# Fitting a helical minibinder to adenylyl-sulfate kinase

Let's begin with the surface our binder covers on adenylyl-sulfate kinase from Microbacterium. It is largely helical, with exposed tryptophans, a patch of aliphatic side chains and many arginines. Nothing here comes from the bench: the structures and all changes in binding are computed.

Here is the target: MDLLRLAGAAGVGKSTTAWAIAQRLVAEGVASGFVDIDQLGMCYPPPAGDPDRWALKERALTAVAGEFARAGVARLVVSGVAWPDDPPPTIPGISVHSVWLDASEETRRERLDVRRNEPEQVERSLAAGTAEAARVHPAWERVDTERRSAAATAEDVLARWRVTAMPGESAEPAGPDAGLGGGRVLWITGPRLAGASRIGWEVATHDWEAGRHVGFADVRQLSFAWNADRPVGLANLARVQATFEQAGARRFVAVAPWEIEPEAVRAALPTSEVVFLRLSAPDAERRARALSRRDEGGPLLAGDDILHASDAVIARIIHTSGARWKVPPRDEEQIIEVGDLSLADAVAAVRRSSGW

And here is our starting binder, with 91 residues and three helices: GEQEKKNIQILKDIRQILINIDEAKESFDDVQMEAIIDFLTDLQDVSEEIKEELEDEDAKELAQELLDTIENLIQYLEYFYMQAFYDKRFG

The two are predicted to dock like this:
Amino acid sequence: MDLLRLAGAAGVGKSTTAWAIAQRLVAEGVASGFVDIDQLGMCYPPPAGDPDRWALKERALTAVAGEFARAGVARLVVSGVAWPDDPPPTIPGISVHSVWLDASEETRRERLDVRRNEPEQVERSLAAGTAEAARVHPAWERVDTERRSAAATAEDVLARWRVTAMPGESAEPAGPDAGLGGGRVLWITGPRLAGASRIGWEVATHDWEAGRHVGFADVRQLSFAWNADRPVGLANLARVQATFEQAGARRFVAVAPWEIEPEAVRAALPTSEVVFLRLSAPDAERRARALSRRDEGGPLLAGDDILHASDAVIARIIHTSGARWKVPPRDEEQIIEVGDLSLADAVAAVRRSSGW
Amino acid sequence: GEQEKKNIQILKDIRQILINIDEAKESFDDVQMEAIIDFLTDLQDVSEEIKEELEDEDAKELAQELLDTIENLIQYLEYFYMQAFYDKRFG
């Protein structure tokens, strides 16, 4: 397996460029993966001696890279590596190509403004990024993004990666012998519209604010593999959970698609205490949204030309989408009705129902 | 039948919507991303149910291609939307 690291200062466009590279590989039929390293480090507080979570993130990345390789991924794109003072890290058995993306402070400011950051945060990020760029270790390959689209930058980086990529060595990636995670896992599922990601994140934040060690991961964010032999999300979650537990987080909140069966979760986390929740919302709320789209011509954000659905499409939506909201709970799942709840009330309901 | 012809036309209408979303996806703000994820989820449900109702193999293949495209668009929007959400808590 060949791995590309994309790093750079805040606002340089590393995530957009990394995603574009991955999608070009997918379009060519390559068995491809993508992960943002910040999804591998949501462990709070930071481990002792690791205030920026760099060591934690690299251990987690090493473990998940093994799972991508076992799934048949030929090329893995990693976004968000930002330890500029040292040479780019290596991973045993994996060919790693590392690139630092550059842009002027003015360009990075423009790109950060799209994210609606506070002005003081923007200025701190710009100053930190300028300082980082000035001290980048020479072993990083520098690529300029100034006046270039993400697509053009992606094409350039991919071309460089293909020229420097070595034929895959026959070395096996690190196995799942790194021990098993323990402790407690809160497993939150639901339809994408039920707010599981936001609710799960706030539950983890409450633990952190209460002085507890807690890990968080979103299985959907660990599941980016295309043209591979099998899905990676659950296996990646298990590796992240084990990494965080070994670092001191005995509580772990996971957000996952409801399609992952509790039996598979238990098999992946055999030494953890898992509490299963399923979020649900009334079918009437879904129908109200569909009727609003018909009557208002779509959400104001869509522009009428982009998302204007025909009457036939809207009518079909109204008749079709009740079935997913009516899937009966599995024996191990507790149902939490969240349709009319505020985020705060939904978080409180999750904590009360699960004993979290 | 007449119902199958209507179902195939719905799939073609969805295909055009997906093309339009893909062309504009880098321009969406957080509010737009959330609403479009919601809409794509509804289109995903419709496309799956239509695929189960179809008899024509070329039409089933179209439905599957749309399902793959919808999932890829949702993955894109969810990644960038949730990245912004998670960053606000630790920025």
């Amino acid at each position: 397996m060949d791995l590309l690291r994309l790093a750079g200062a805040a606002g340089v466009g590393k995530s957009t460029t990394a995603w574009a590279i991955a999608q070009r590989l997918v379009a060519e039929g390559v068995a491809s993966g993508f992960v943002d390293i910040d999804q591998l480090g949501m462990c709070y507080p930071p481990p002792a001696g690791d205030p920026d979570r760099w060591a934690l993130k690299e251990r987690a990345l090493t473990a998940v890279a093994g799972e991508f390789a076992r799934a048949g991924v030929a090329r893995l794109v990693v976004s968000g590596v930002a330890w500029p003072d040292d040479p780019p890290p290596t991973i045993p058995g994996i060919s790693v190509h590392s690139v630092w993306l550059d842009a002027s402070e003015e360009t990075r400011r423009e790109r950060l403004d799209v994210r609606r950051n506070e002005p003081e945060q923007v200025e701190r990020s710009l100053a930190a990024g300028t300082a980082e760029a000035a001290r980048v270790h020479p072993a990083w390959e520098r690529v300029d993004t100034e006046r270039r689209s993400a697509a053009a930058t992606a094409e350039d980086v991919l071309a460089r990666w293909r020229v420097t990529a070595m034929p895959g060595e026959s070395a096996e990636p690190a196995g799942p012998d790194a021990g098993l995670g323990g402790g407690r896992v809160l497993w939150i599922t639901g339809p994408r519209l039920a707010g599981a990601s936001r609710i799960g994140w706030e539950v983890a934040t409450h633990d952190w604010e209460a002085g507890r060690h807690v890990g968080f991961a979103d299985v959907r964010q660990l599941s980016f593999a295309w043209n591979a032999d099998r899905p990676v999300g659950l296996a990646n979650l298990a590796r992240v959970q084990a990494t965080f537990e070994q670092a001191g987080a005995r509580r772990f909140v996971a957000v996952a698609p409801w399609e992952i069966e509790p039996e598979a979760v238990r098999a992946a986390l055999p030494t953890s205490e898992v509490v299963f929740l399923r979020l649900s919302a009334p079918d009437a709320e879904r129908r109200a949204r569909a009727l609003s789209r018909r009557d208002e011509g779509g959400p104001l954000l869509a522009g009428d030309d982009i998302l204007h659905a025909s009457d036939a499409v809207i009518a079909r939506i109204i008749h079709t989408s009740g079935a997913r909201w009516k899937v009966p709970p599995r024996d191990e799942e507790q149902i939490i009705e969240v349709g009319d709840l505020s985020l705060a009330d939904a978080v409180a309901a999750v904590r009360r129902s699960s004993g979290w | 039948g007449e119902q199958e012809k209507k179902n195939i036309q719905i799939l073609k209408d969805i295909r055009q919507i997906l093309i339009n979303i893909d062309e504009a996806k880098e321009s969406f703000d957080d509010v737009q991303m959330e609403a479009i994820i919601d809409f794509l989820t509804d289109l995903q449900d419709v496309s799956e149910e239509i695929k189960e109702e179809l008899e024509d193999e070329d039409a089933k293949e179209l439905a599957q291609e749309l399902l793959d495209t919808i999932e890829n668009l949702i993955q894109y929007l969810e990644y960038f939307y949730m990245q912004a959400f998670y960053d606000k808590r630790f920025g």

Each round mutates the working design, the best so far, and is compared with it. Mutated residues belong to the binder; the partners they touch belong to the target.

## Y81F

In helix 3, Tyr81 hydrogen-bonds to the target's Arg198. Removing its hydroxyl is expected to enhance affinity, so Y81F joins the working design. Phe81 only grazes Arg198, but binder helices 1 and 2 gain some packing, so the benefit may be indirect.

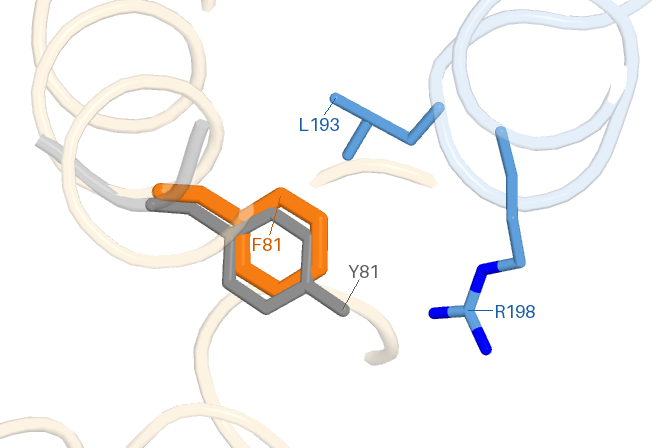
Y81F beside target Leu193 and Arg198, with the old side chain gray, the new one orange and target residues blue. These views use one predicted model apiece and draw its polar contacts as dashes; the text follows the consensus of the predictions, so the two can differ.

## F39M

Phe39, in helix 2, nestles among Arg293, Leu307, Ala309, Ile314 and Ile317. With methionine, predicted affinity decreases. Only glancing contacts remain, suggesting that a thin, flexible chain cannot fill the ring's space.

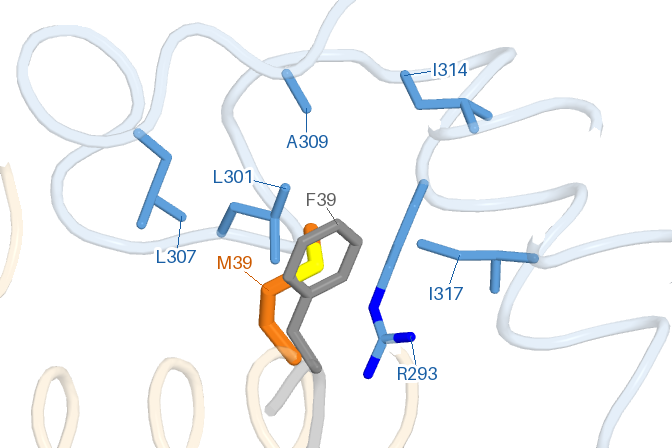
F39M among target Arg293, Leu307, Ala309 and Ile317.

## I17M + F80Q

Ile17, in helix 1, rests on Leu307 and Ala309; Phe80, in helix 3, covers Ser15, Thr16 and Trp19. This variant is predicted to bind far worse and cannot be placed reliably. Lost hydrophobic packing is plausible, but we cannot separate the two mutations.

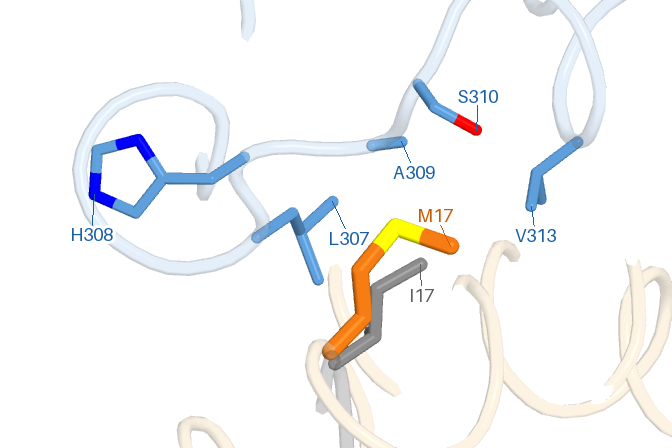
I17M, overlaid on the earlier pose, near target Leu307 and Ala309.

## I10P + I50E

Ile10, in helix 1, touches Ala312 and Arg316, while Ile50, in helix 2, just reaches Arg316. The pair is predicted to destabilize the complex. Glu50 gains a salt bridge to Arg316 as binder Glu49 loses one. Pro10 gives up Ala312 and may also disturb its helix.

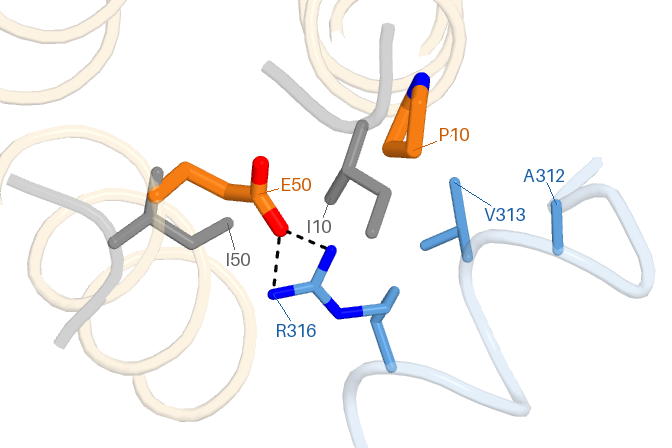
I10P + I50E beside target Ala312, Val313 and Arg316.

## N72S + Q75F

In helix 3, Asn72 skims Trp226, while Gln75 hydrogen-bonds to it and lies against Trp19 and Phe224. These mutations are expected to reduce affinity. Ser72 makes only faint contacts; Phe75 keeps the packing but loses the hydrogen bond, a possible cause.

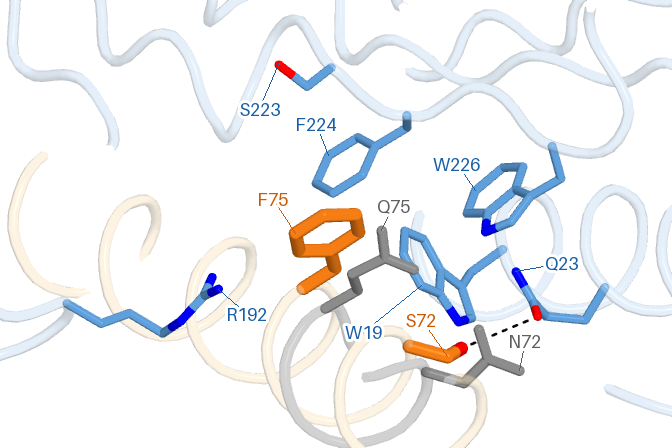
N72S + Q75F near target Trp19, Gln23, Phe224 and Trp226.

## T41E + E49D

Along helix 2, Thr41 touches Arg324, and Glu49 pairs with Arg316 and hydrogen-bonds to Thr320 and Ser321. Predicted affinity decreases. Although Glu41 finds a salt bridge to Arg192, Asp49 seems too short to maintain glutamate's network.

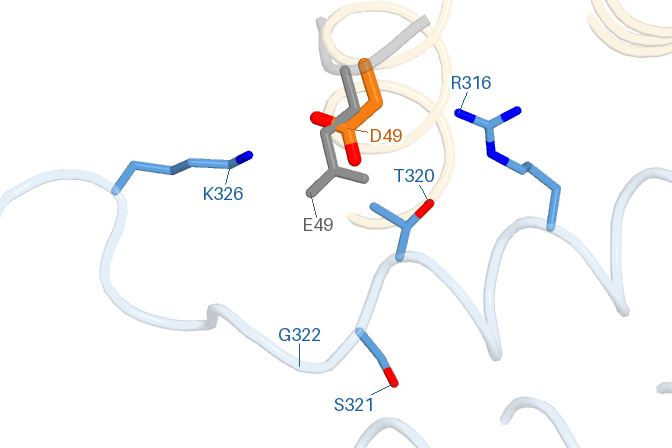
E49D beside target Arg316, Thr320 and Ser321.

## F80Y

Now we add a hydroxyl to Phe80, the ring against Ser15, Thr16 and Trp19. Predicted affinity decreases sharply. With no trustworthy pose to inspect, we can only suspect that the site cannot accommodate a polar tip, which would also fit the variant containing F80Q.

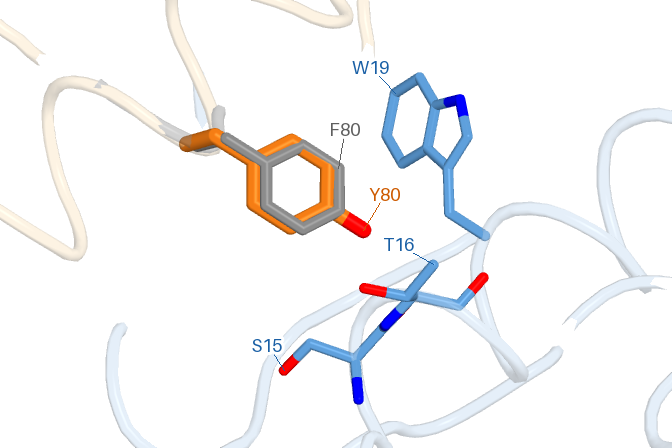
F80Y, overlaid on the earlier pose, near target Ser15, Thr16 and Trp19.

## I17R + E53R + F85A

Here every helix changes. Ile17 contacts Leu307 and Ala309, Glu53 pairs with Arg316, and Phe85 leans on Arg198 and Trp201. Predicted affinity is about level, and the working design stays. Arg53 loses its partner and Ala85 scarcely reaches Trp201, but Arg17 hydrogen-bonds to the backbone of Asp305 and His308, perhaps compensating.

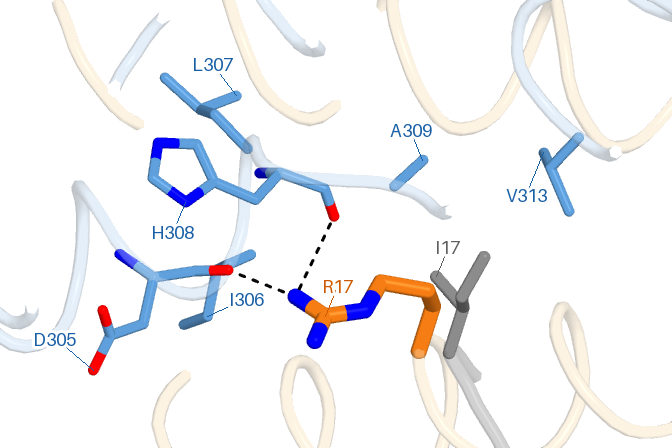
I17R near target Asp305, Leu307, His308 and Ala309.

## I14M + A35R

Ile14, in helix 1, brushes Val313; Ala35, in helix 2, sits against Ala302. The mutations are predicted to destabilize the complex severely. The binder shifts, bringing Met14 to Trp201 and Arg35 to Gln221, Ser223 and Phe224, and helix 1 loses several original contacts. Perhaps the earlier pose lacks room for the new side chains.

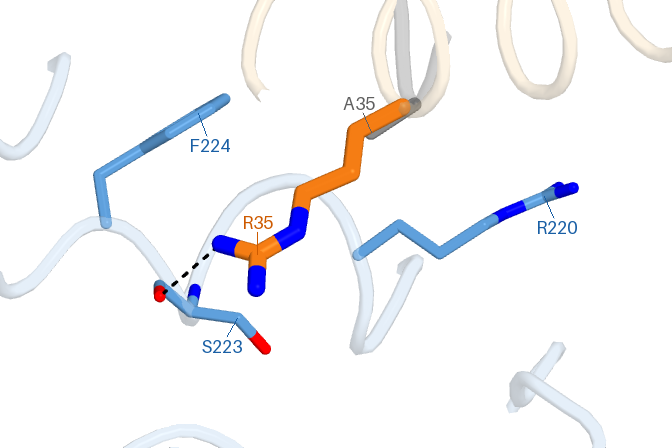
A35R near target Arg220, Ser223 and Phe224, with the old binder overlaid on the new pose.

## I10M + D45H

Ile10 meets Ala312 and Arg316; Asp45, in helix 2, touches Gly322 and hydrogen-bonds to Ala323's backbone. The variant is predicted to bind worse. Met10 adds Val313, but His45 loses the backbone bond and binder Asp42 loses its bridge to Arg324. Those polar losses may outweigh the added packing.

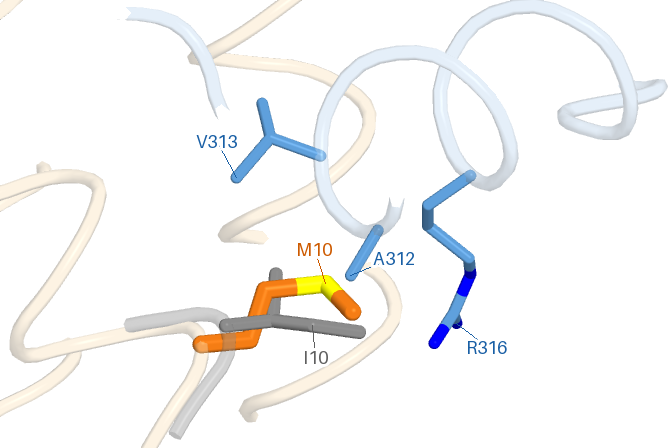
I10M beside target Ala312, Val313 and Arg316.

## R89K

Near the end of helix 3, Arg89 lies on Trp201 and pairs with Glu202. Lysine is expected to reduce affinity. The salt bridge survives but the tryptophan contact goes, suggesting that charge alone is insufficient here.

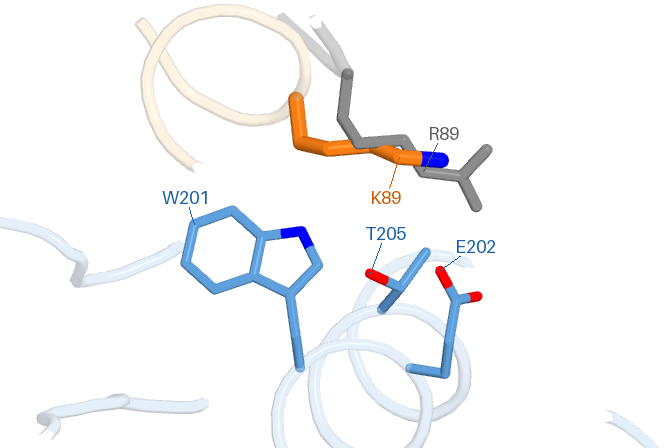
R89K near target Trp201, Glu202 and Thr205.

## F90T

Next door, Phe90 spans Trp201, Thr205 and Trp208. With threonine, predicted affinity decreases. Only Trp201 remains in contact, probably because the small side chain cannot cover this broad aromatic patch.

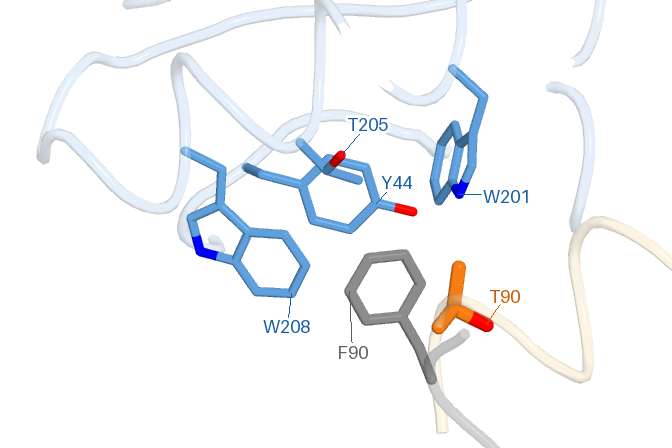
F90T among target Tyr44, Trp201, Thr205 and Trp208.

## F85L + Y86I + R89K

All three original residues touch Trp201. Phe85 also meets Arg198, Arg89 pairs with Glu202, and Tyr86 contacts Gln39, Met42 and Phe216 while hydrogen-bonding to Asp218. Together, the mutations are predicted to stabilize the complex, and all enter the working design.

Leu85 and Ile86 stay on Trp201, and Lys89 now lies against Trp201 and Thr205, bridging to Glu209. Since R89K alone is unfavorable, its smaller neighbors may let it settle differently, though no single mutation can take the credit.

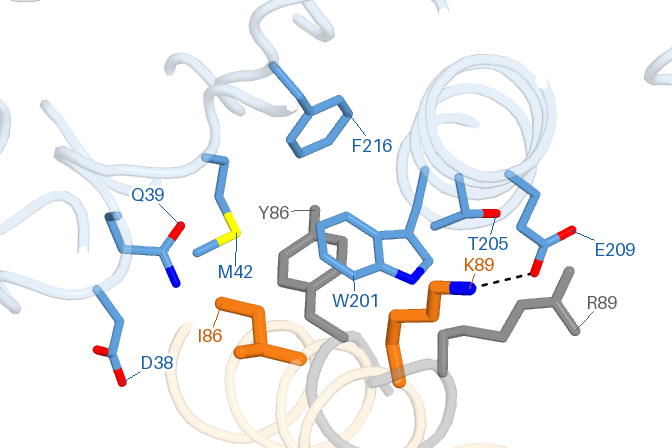
Y86I + R89K near target Met42, Trp201, Thr205 and Glu209.

## T41E

Thr41 now only grazes Arg324. With glutamate, predicted affinity is essentially unchanged, so we keep threonine. Glu41 bridges to Arg192 and Arg324, but binder Glu78 comes close to target Asp218, and their repulsion may offset the gain.

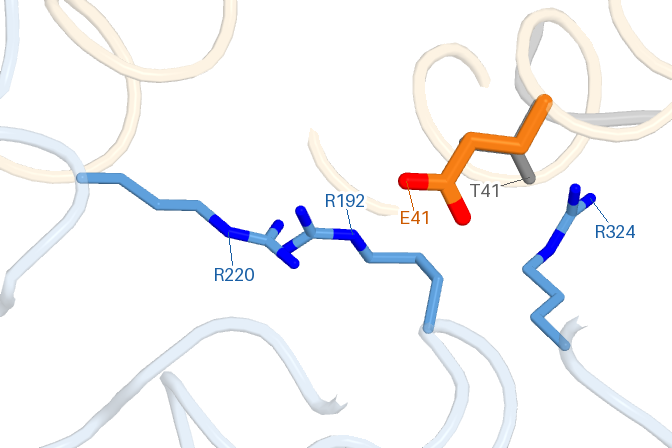
T41E among target Arg192, Arg220 and Arg324.

## I37R + Y79A

Ile37, in helix 2, has no lasting partner. Tyr79, in helix 3, hydrogen-bonds to Ser15 and Asp36 amid Trp19, Phe34 and Phe224. This pair is expected to reduce affinity. Arg37 reaches Arg192, but Ala79 retains only Trp19 and Phe224, so the missing ring and hydroxyl are the likelier cause.

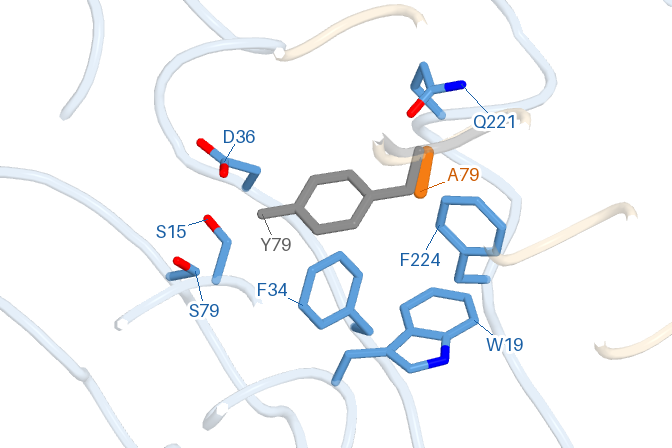
Y79A among target Ser15, Trp19, Phe34, Asp36 and Phe224.

## T41E + E78H

Thr41 lightly touches Arg324, while Glu78, in helix 3, pairs with Arg220 and bonds through its backbone to Gln221. Predicted affinity increases, and we keep both mutations.

Glu41 bridges to Arg324 and hydrogen-bonds to Leu193's backbone. His78 fits against Leu193 and Arg220, hydrogen-bonding to Ser197 and Gln221. Because T41E alone changes little, His78 appears decisive, by itself or with Glu41, perhaps partly by removing a negative charge near target Asp218.

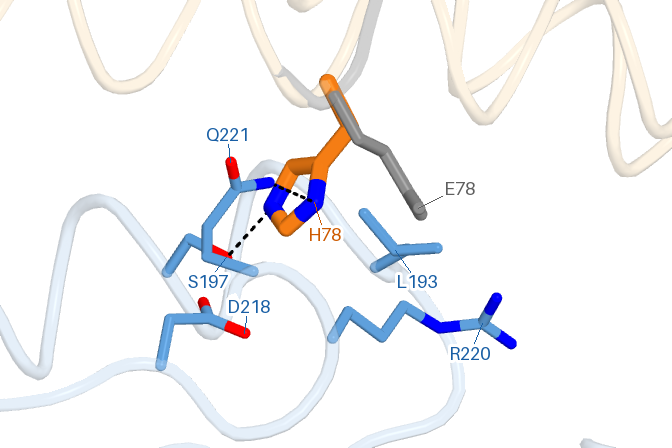
E78H among target Leu193, Ser197, Asp218, Arg220 and Gln221.

## T41E + E78H + Y81F + F85L + Y86I + R89K

Our best design carries these six mutations. It has a confidently modelled interface and is predicted to bind far better than the start.

Its sequence is: GEQEKKNIQILKDIRQILINIDEAKESFDDVQMEAIIDFLEDLQDVSEEIKEELEDEDAKELAQELLDTIENLIQYLHYFFMQALIDKKFG

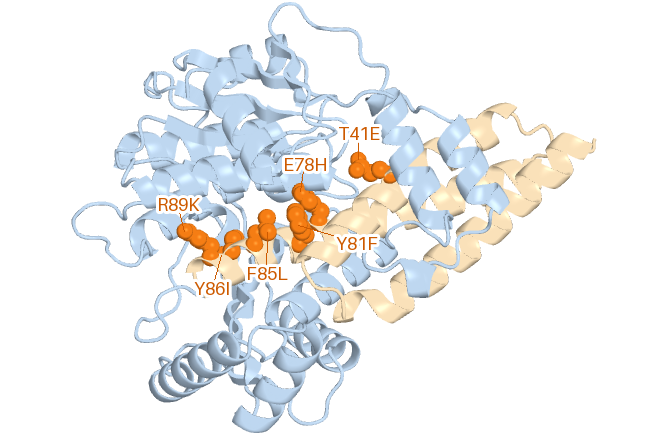
The whole final complex, with the target pale blue, the binder pale orange and the mutated side chains as orange spheres.

So what does this target want? On binder helix 3, the predictions favor Tyr79 for packing and hydrogen bonds, plain phenyl rings at 80, 81 and 90, and hydrogen-bonding Gln75 and His78. Around target Trp201, they favor the binder's Leu85, Ile86 and Lys89 as a set.

On binder helix 2, they favor Phe39 against the aliphatic patch and acids facing the arginines, including Asp45 and the long reach of Glu49. Helix 1 supplies mostly hydrophobic packing, including Ile10.

They argue against a polar group at binder position 80, losing the rings at 39, 79 or 90, and R89K alone. More tentatively, since these are tested only in pairs, they disfavor proline at 10 and a bulky residue at 35.